Designing a minibinder against an actinomycete peroxiredoxin

A tyrosine on one of the target's loops stands out at this site, with binder side chains gathered around it. Nearby lie lysines, arginines and a proline at the start of a helix. The target is a thioredoxin-dependent peroxiredoxin from Actinomycetes, and the minibinder has 68 residues.

Target sequence: MDGQRLEVGDKAPDFCLPDADGNEVCLKDLGRVLIYVYPAAMTPGCTTETCDFNAASEDFDTAGMKIVGLSPDSPEKLAKFRDKYDISFPLLSDPSKETLTAYGAFGEKKNYGKVVQGVIRSTFVVEADGTLSFARYNVRAKGHVNMVAGLLDVDLTEQPGA

Starting binder: QEEYEEEGMNIYEYMRRLKRKYPRLYNYILNFYKEHGYPGDFESFVVYMGQAMYSPEDLEEQLEKYLQ

The predicted pose of the binder on its target:
């Protein structure tokens, strides 16, 4: 069952989810936040995207925007991922996929004629008042952070991998 | 950003190309699959994890950079 995709201007679905240490992180307490959704920690695409966001995280913060990651991985898996790559922002755990589904980021995927249900790599920006101001679905990890920074007018001091 | 997909290639041909040209990367993903507990076959897992949206060459580049 696919979640309905969000549009700019929608109220972003609420959540309170554990981070890598098991601490509750709620959307309402994050202020203006970029949420990137990825299928699984430690896979090549997800590692590239996370490390690229990590390299740019101070630039996003300077632009007034926090970063959080969102995946169905357990907090324990996310702690290993964070520690291996020294990730500076929260990695949030949604094992039930309820939040992922509410964001429209879980549903049918097809590559090379093979159809499965899975996580749809996505990026969202939620404003402090809870309004969605940016949404991209089916994103590719390589070059994504540079593209998003350009679209959001974030000045990057270093150029993450393209 | 567009997904990679070569015309006429099915998932099994993609996986054979990955195994033939990049056996270290192939075995990395296979070991991850074995640990994950995904109920479907390996090919379905590669689609599920979003790895099939990348060319084998792109994945090998990412492995060399981040997954040593």
């Amino acid at each position: 069952m696919d979640g309905q995709r969000l549009e700019v201007g929608d109220k972003a679905p609420d959540f309170c989810l554990p981070d890598a240490d098991g601490n509750e992180v709620c959307l309402k307490d994050l202020g203006r936040v970029l949420i990137y959704v990825y299928p699984a920690a430690m896979t090549p695409g997800c590692t590239t995207e996370t490390c690229d966001f990590n390299a740019a995280s101070e630039d996003f913060d300077t632009a007034g925007m926090k970063i959080v990651g969102l995946s169905p991985d357990s907090p324990e898996k996310l702690a290993k991922f964070r520690d291996k790559y020294d990730i500076s922002f929260p990695l949030l755990s949604d094992p039930s996929k309820e939040t992922l589904t509410a964001y429209g980021a879980f549903g049918e995927k097809k590559n090379y004629g093979k159809v499965v249900q899975g996580v749809i790599r996505s990026t969202f920006v939620v404003e402090a008042d809870g309004t969605l101001s940016f949404a991209r679905y089916n994103v590719r990890a390589k070059g994504h952070v540079n593209m998003v920074a350009g679209l959001l007018d974030v000045d990057l001091t270093e150029q993450p991998g393209a | 950003q567009e997904e990679y997909e070569e015309e006429g290639m099915n998932i099994y041909e993609y996986m054979r190309r990955l195994k033939r040209k990049y056996p270290r990367l192939y075995n990395y993903i296979l070991n991850f699959y074995k640990e994950h507990g995904y109920p479907g076959d390996f090919e379905s897992f590669v689609v599920y994890m979003g790895q099939a949206m990348y060319s084998p060459e792109d994945l090998e580049e990412q492995l060399e950079k981040y997954l040593q």

All structures and changes in binding here are predicted, not measured. Each variant mutates the best binder so far, called the template, and is compared with it.

1. Would the variant with arginine in place of Gln51 be expected to bind less well than the template? Yes, less well. The glutamine, on a binder loop, hydrogen-bonds to the target's Thr43, whereas the arginine cannot be placed with confidence. A positive charge may be unwelcome near the target's Arg121. The starting design remains the template.

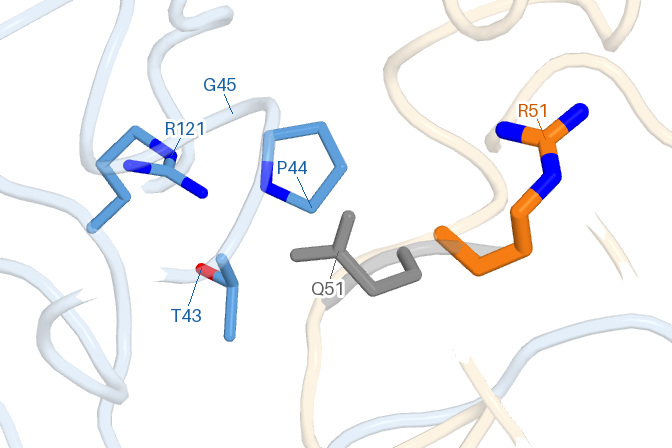
Arginine in place of Gln51 near the target's Thr43 and Arg121, with the old side chain gray, the new one orange and target residues blue. The close-ups each come from a single predicted structure, whose polar contacts are dashed; a bond that most other predictions lack is treated as absent in the text.

2. Do aspartate in place of Met53 and tyrosine in place of Leu63 reduce predicted affinity? No, they raise it greatly. On the loop, the methionine rested against the target's Arg140; the aspartate forms salt bridges with its Lys109 and Arg121. In helix 4, the leucine had no lasting contact, while the tyrosine lies against the target's Pro44. Charge pairing and ring packing could both contribute, and both mutations enter the template.

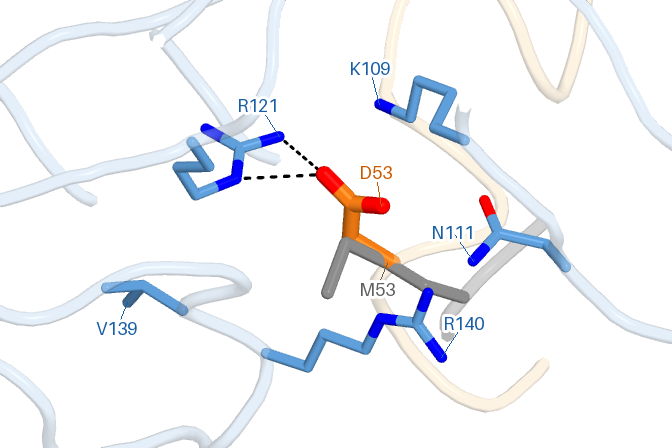
Aspartate in place of Met53, with the target's Lys109, Arg121 and Arg140.

3. Does arginine in place of Tyr28 undermine the template's modelled binding? Yes, severely. From helix 2, the tyrosine hydrogen-bonds to the backbone of the target's Met42 and leans on its Pro44. The arginine keeps neither contact, suggesting that a flexible, charged chain is a poor substitute for a ring on this uncharged patch. Tyr28 stays.

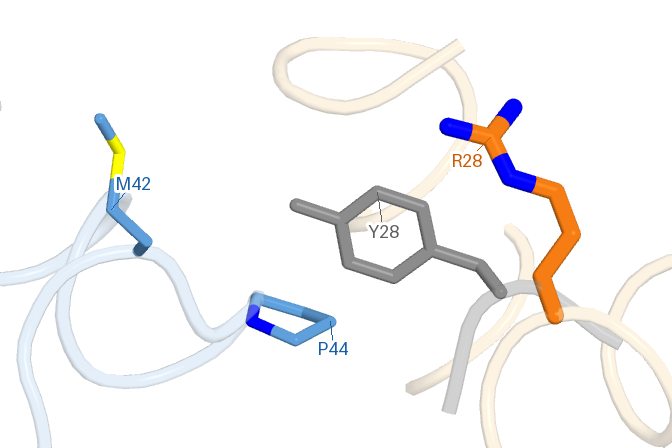
Arginine in place of Tyr28, beside the target's Met42 and Pro44.

4. How does serine in place of Ala52 affect computed affinity? Affinity falls sharply. This loop alanine nestles against the target's Asn111 and Tyr112, but serine touches only Tyr112, and the binder's neighbouring Asp53 loses its salt bridge to Lys109. Even an added hydroxyl may be enough to unsettle a snug loop, so the alanine is kept.

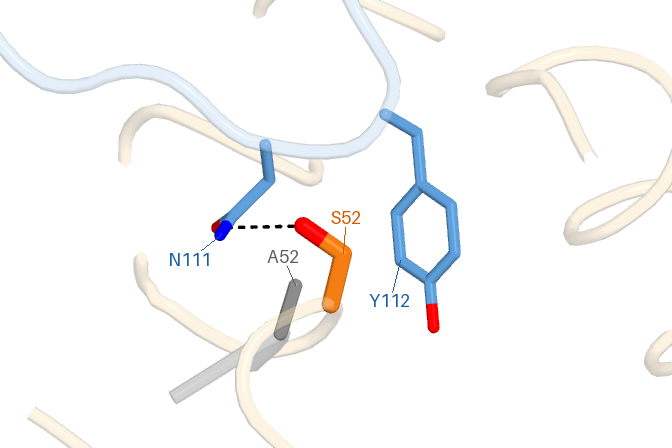
Serine in place of Ala52, with the target's Asn111 and Tyr112.

5. What is the likely effect of leucine in place of Ile11 together with asparagine in place of Glu61? A predicted loss in binding. In helix 1, leucine still meets the target's Tyr112 and Lys114 but lacks the isoleucine's backbone hydrogen bond to Tyr112. In helix 4, neutral asparagine gives up the salt bridge to the target's Lys142. Either loss could be responsible, and neither mutation is kept.

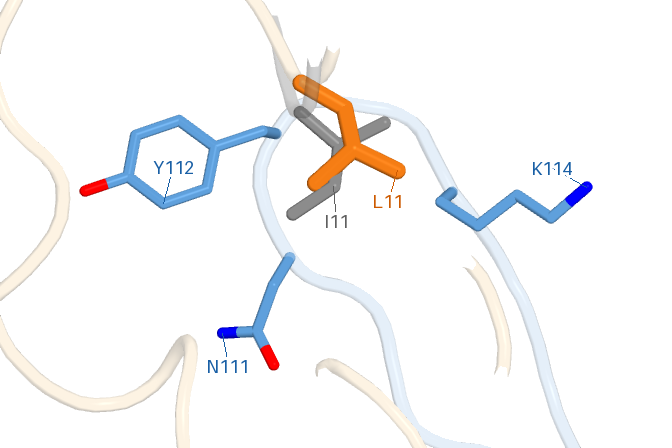
Leucine in place of Ile11, near the target's Tyr112 and Lys114.

6. Would a variant with asparagine in place of Glu5 and phenylalanine in place of Tyr14 be predicted to bind less well? Yes, it would. Both new residues still touch the target's Tyr112. On the binder's opening loop, however, asparagine loses the glutamate's hydrogen bond to the Tyr112 backbone, its contact with Asn111 and its salt bridge to Arg140. That seems the likelier cause, though the missing hydroxyl in helix 1 may also matter. The template stands.

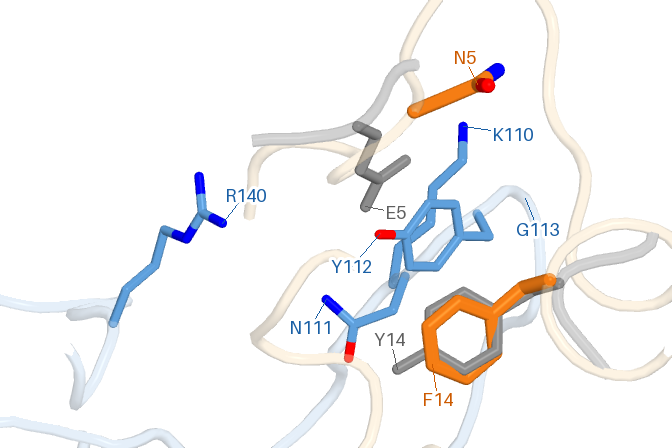
Asparagine in place of Glu5 and phenylalanine in place of Tyr14, around the target's Asn111, Tyr112 and Arg140.

7. Does aspartate in place of Tyr54 reduce the expected affinity? No, it raises it substantially. The loop tyrosine touched the target's Gly45 and Arg121 and hydrogen-bonded to the Gly45 backbone. Aspartate instead sits against the target's Arg140 and Ala141, hydrogen-bonding to the backbone of Ala141 and Lys142. A short, acidic hydrogen-bond acceptor plausibly suits this basic loop better than a bulky ring. Asp54 joins the template.

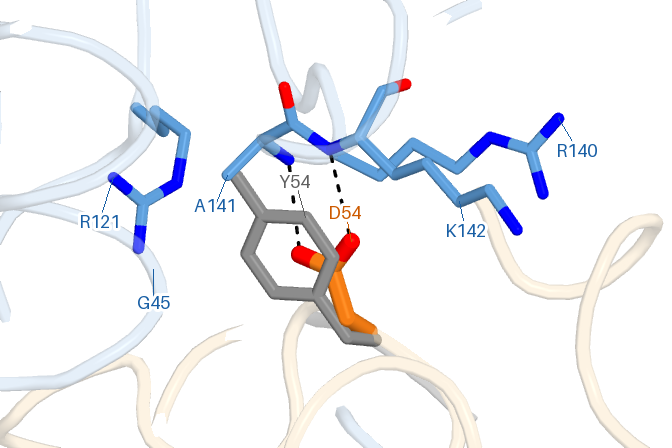
Aspartate in place of Tyr54, with the target's Gly45, Arg140, Ala141 and Lys142.

8. Do valine in place of Ile11 and arginine in place of Glu61 undermine the template's predicted binding? Yes, they weaken it. Valine preserves the backbone hydrogen bond to the target's Tyr112 but no longer packs against that residue. Glu61 only grazes the target's Lys142 in this template, and arginine brings a like charge close to it. Lost packing, repulsion or both may be at work, and the pair is dropped.

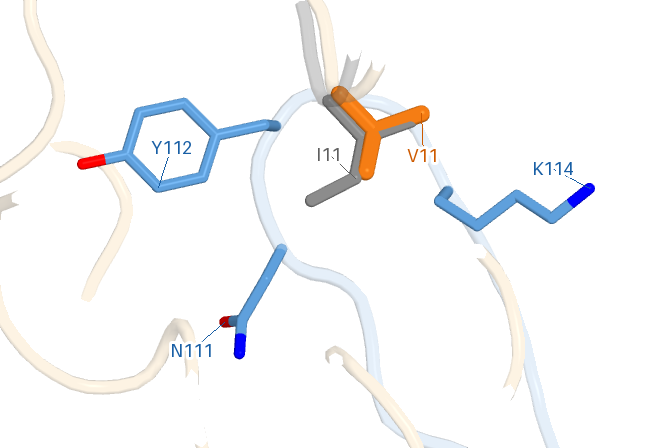
Valine in place of Ile11, beside the target's Tyr112 and Lys114.

9. What do tryptophan in place of Glu5 and alanine in place of Tyr48 do to modelled affinity? It drops steeply, and the binder adopts a different pose. Tryptophan retains the hydrogen bond to the backbone of the target's Tyr112 but loses Asn111. In helix 3, the tyrosine lay against the target's Gln117 and Gly118, while alanine merely brushes Ala40 and Thr43. Removing that ring may remove an anchor, although the tryptophan could share the blame. Neither is carried forward.

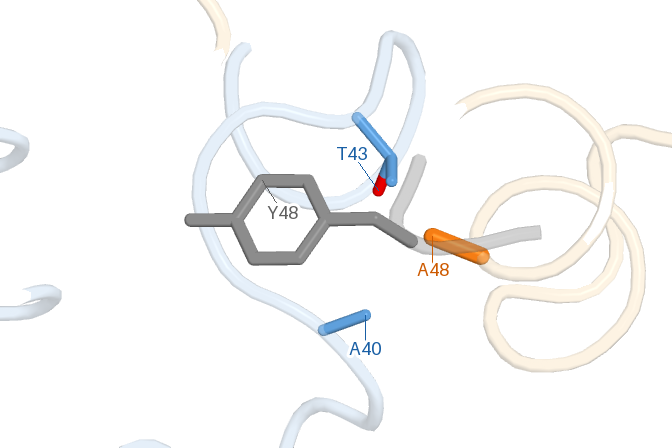
Alanine in place of Tyr48 near the target's Ala40 and Thr43, with the old binder laid onto the new pose.

10. What is the likely effect of leucine in place of Met49? Binding is predicted to weaken. The methionine in helix 3 reaches the target's Ala40, whereas leucine meets Thr43 instead. Both are hydrophobic, so shape probably matters, with the unbranched chain fitting better. Met49 remains.

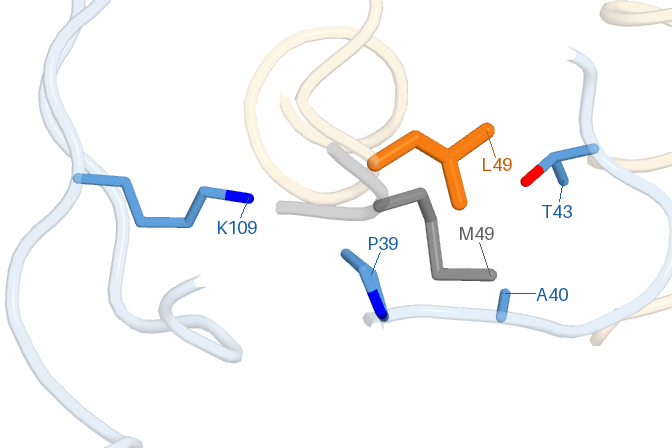
Leucine in place of Met49, with the target's Ala40 and Thr43.

11. Would phenylalanine in place of Leu67 be expected to bind less well than the template? Yes, far less well. At the end of helix 4, it keeps the leucine's contacts with the target's Met42, Thr43 and Pro44 and adds Thr47. Elsewhere, though, the binder's Tyr48 parts from Gln117 and its Asp53 no longer packs against Arg121. The ring may nudge the binder out of position, but the contacts hardly explain so large a loss. Leucine stays.

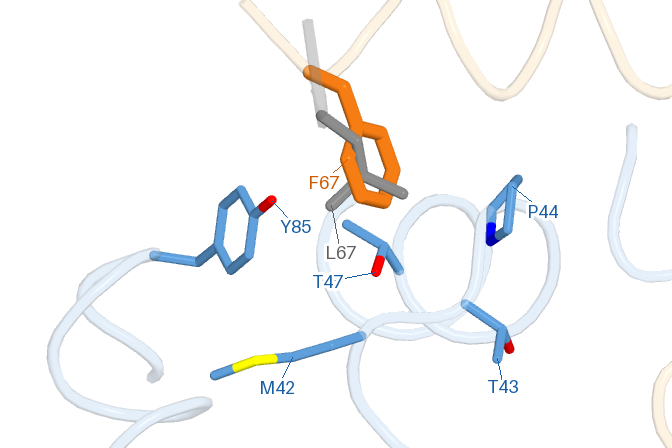
Phenylalanine in place of Leu67, against the target's Met42, Thr43, Pro44 and Thr47.

12. Does tryptophan in place of Phe32 reduce computed affinity? Yes, it does. The phenylalanine in helix 2 rests on the target's Met42 and Thr43; tryptophan also reaches Ala40 and hydrogen-bonds to the Ala41 backbone. Other contacts appear too, but the binder's Tyr4 leaves Arg140, and its Glu5 loses Asn111 and the hydrogen bond to Tyr112. Extra bulk here seems to cost grip elsewhere, and the template is unchanged.

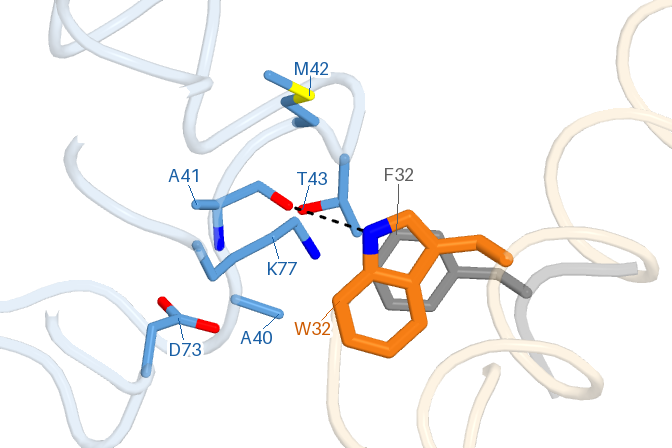
Tryptophan in place of Phe32, with the target's Ala40, Ala41, Met42 and Thr43.

13. Do threonine in place of Phe32 and phenylalanine in place of Gln51 undermine the template's modelled binding? No, they build on it. Threonine lets go of the target's Met42 and Thr43, while the new phenylalanine trades the glutamine's hydrogen bond to Thr43 for packing on Thr43 and Pro44. A ring may serve this patch better from position 51, though the two effects cannot be separated. Both mutations enter the template.

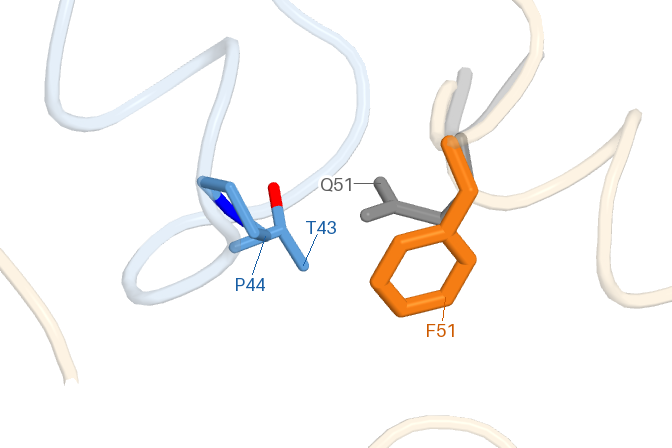
Phenylalanine in place of Gln51, by the target's Thr43 and Pro44.

14. How do glutamate in place of Asn10 and aspartate in place of Phe51 affect predicted affinity? It decreases, and the pose shifts. The loop asparagine scarcely met the target's Tyr112; glutamate packs there and hydrogen-bonds to the Gly113 backbone. Aspartate abandons the target's Thr43 and Pro44 for a salt bridge with Arg121 and a hydrogen bond to the Ala141 backbone. These new bonds apparently fail to repay the lost ring packing and the loosened hold of the binder's Tyr4 and Glu5. Neither mutation is retained.

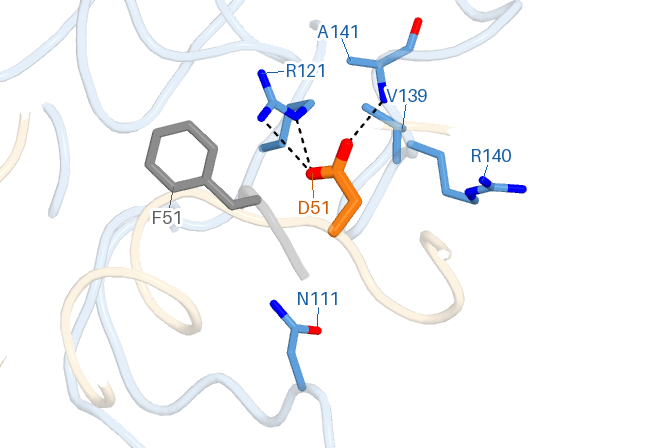
Aspartate in place of Phe51 near the target's Arg121, Arg140 and Ala141, with the old binder laid onto the new pose.

15. What is the likely effect of tryptophan in place of Tyr4 with glutamate in place of Asp53? No real change in predicted binding. On the opening loop, either ring lies against the target's Arg140, and either acid at 53 pairs with its Lys109 and Arg121. That conserved chemistry may explain the tie, even though the binder's Asp54 loses its hydrogen bonds to the target's backbone. The template stays.

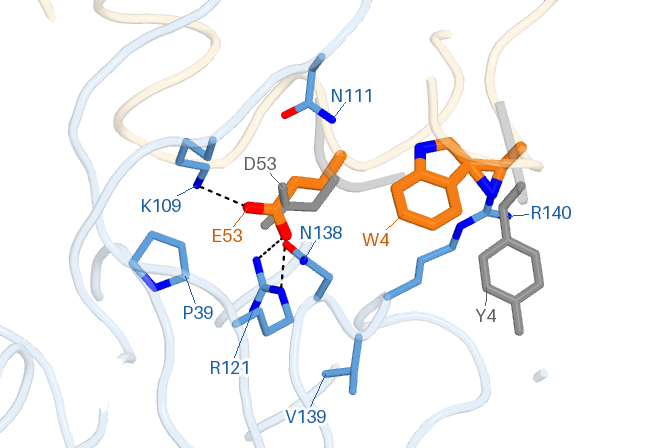
Tryptophan in place of Tyr4 and glutamate in place of Asp53, with the target's Lys109, Arg121 and Arg140.

16. Would phenylalanine in place of Tyr66 be predicted to bind less well? No, about as well. In helix 4, the tyrosine contacts the target's Thr47, Thr48, Cys51 and Tyr85, with a backbone hydrogen bond to the last. Phenylalanine keeps Thr47 and otherwise moves to Met42, Thr43 and Pro44, so one packing surface seems to replace another. Tyr66 is kept.

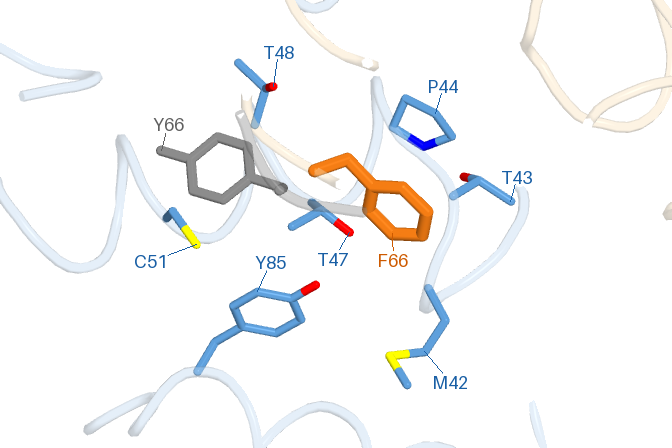
Phenylalanine in place of Tyr66, among the target's Met42, Pro44, Thr47 and Tyr85.

The best design is variant 13, carrying Thr32, Phe51, Asp53, Asp54 and Tyr63. Its interface is confidently modelled, and it is predicted to bind far better than the starting binder.

Final binder: QEEYEEEGMNIYEYMRRLKRKYPRLYNYILNTYKEHGYPGDFESFVVYMGFADDSPEDLEEQYEKYLQ

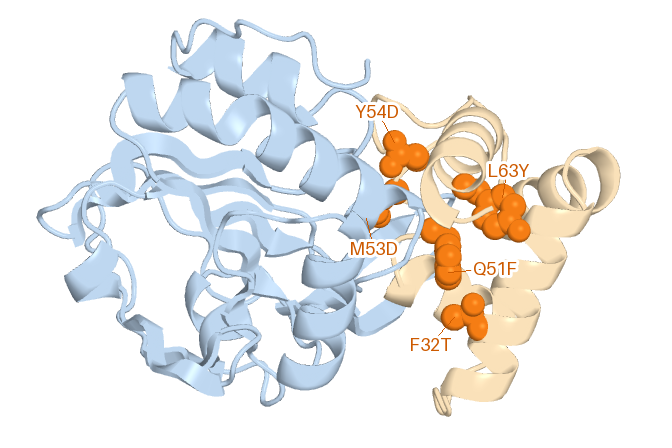
The final complex, with the target pale blue, the binder pale orange and side chains that differ from the start as orange spheres.

What does this target want? Toward its basic residues, the predictions favor acids: aspartate or glutamate at binder position 53 for Lys109 and Arg121, and aspartate at 54 for the backbone of Ala141 and Lys142, with the binder's Asp41, Asp58 and Glu61 supplying further salt bridges. Around the target's Met42 to Thr47, they favor rings at binder positions 28, 51, 63 and 66, although those at 51 and 63 arrived alongside other mutations. Around its Tyr112, they favor a small, nonpolar Ala52 and, on evidence from paired mutations, keeping Glu5 and Ile11. The binder's Met49 and probably Tyr48 are also best preserved.

The predictions disfavor arginine at binder position 28, charge at 51, probably positive charge at 61, and extra bulk at 32 or 67, where added local contacts come with weaker modelled binding overall.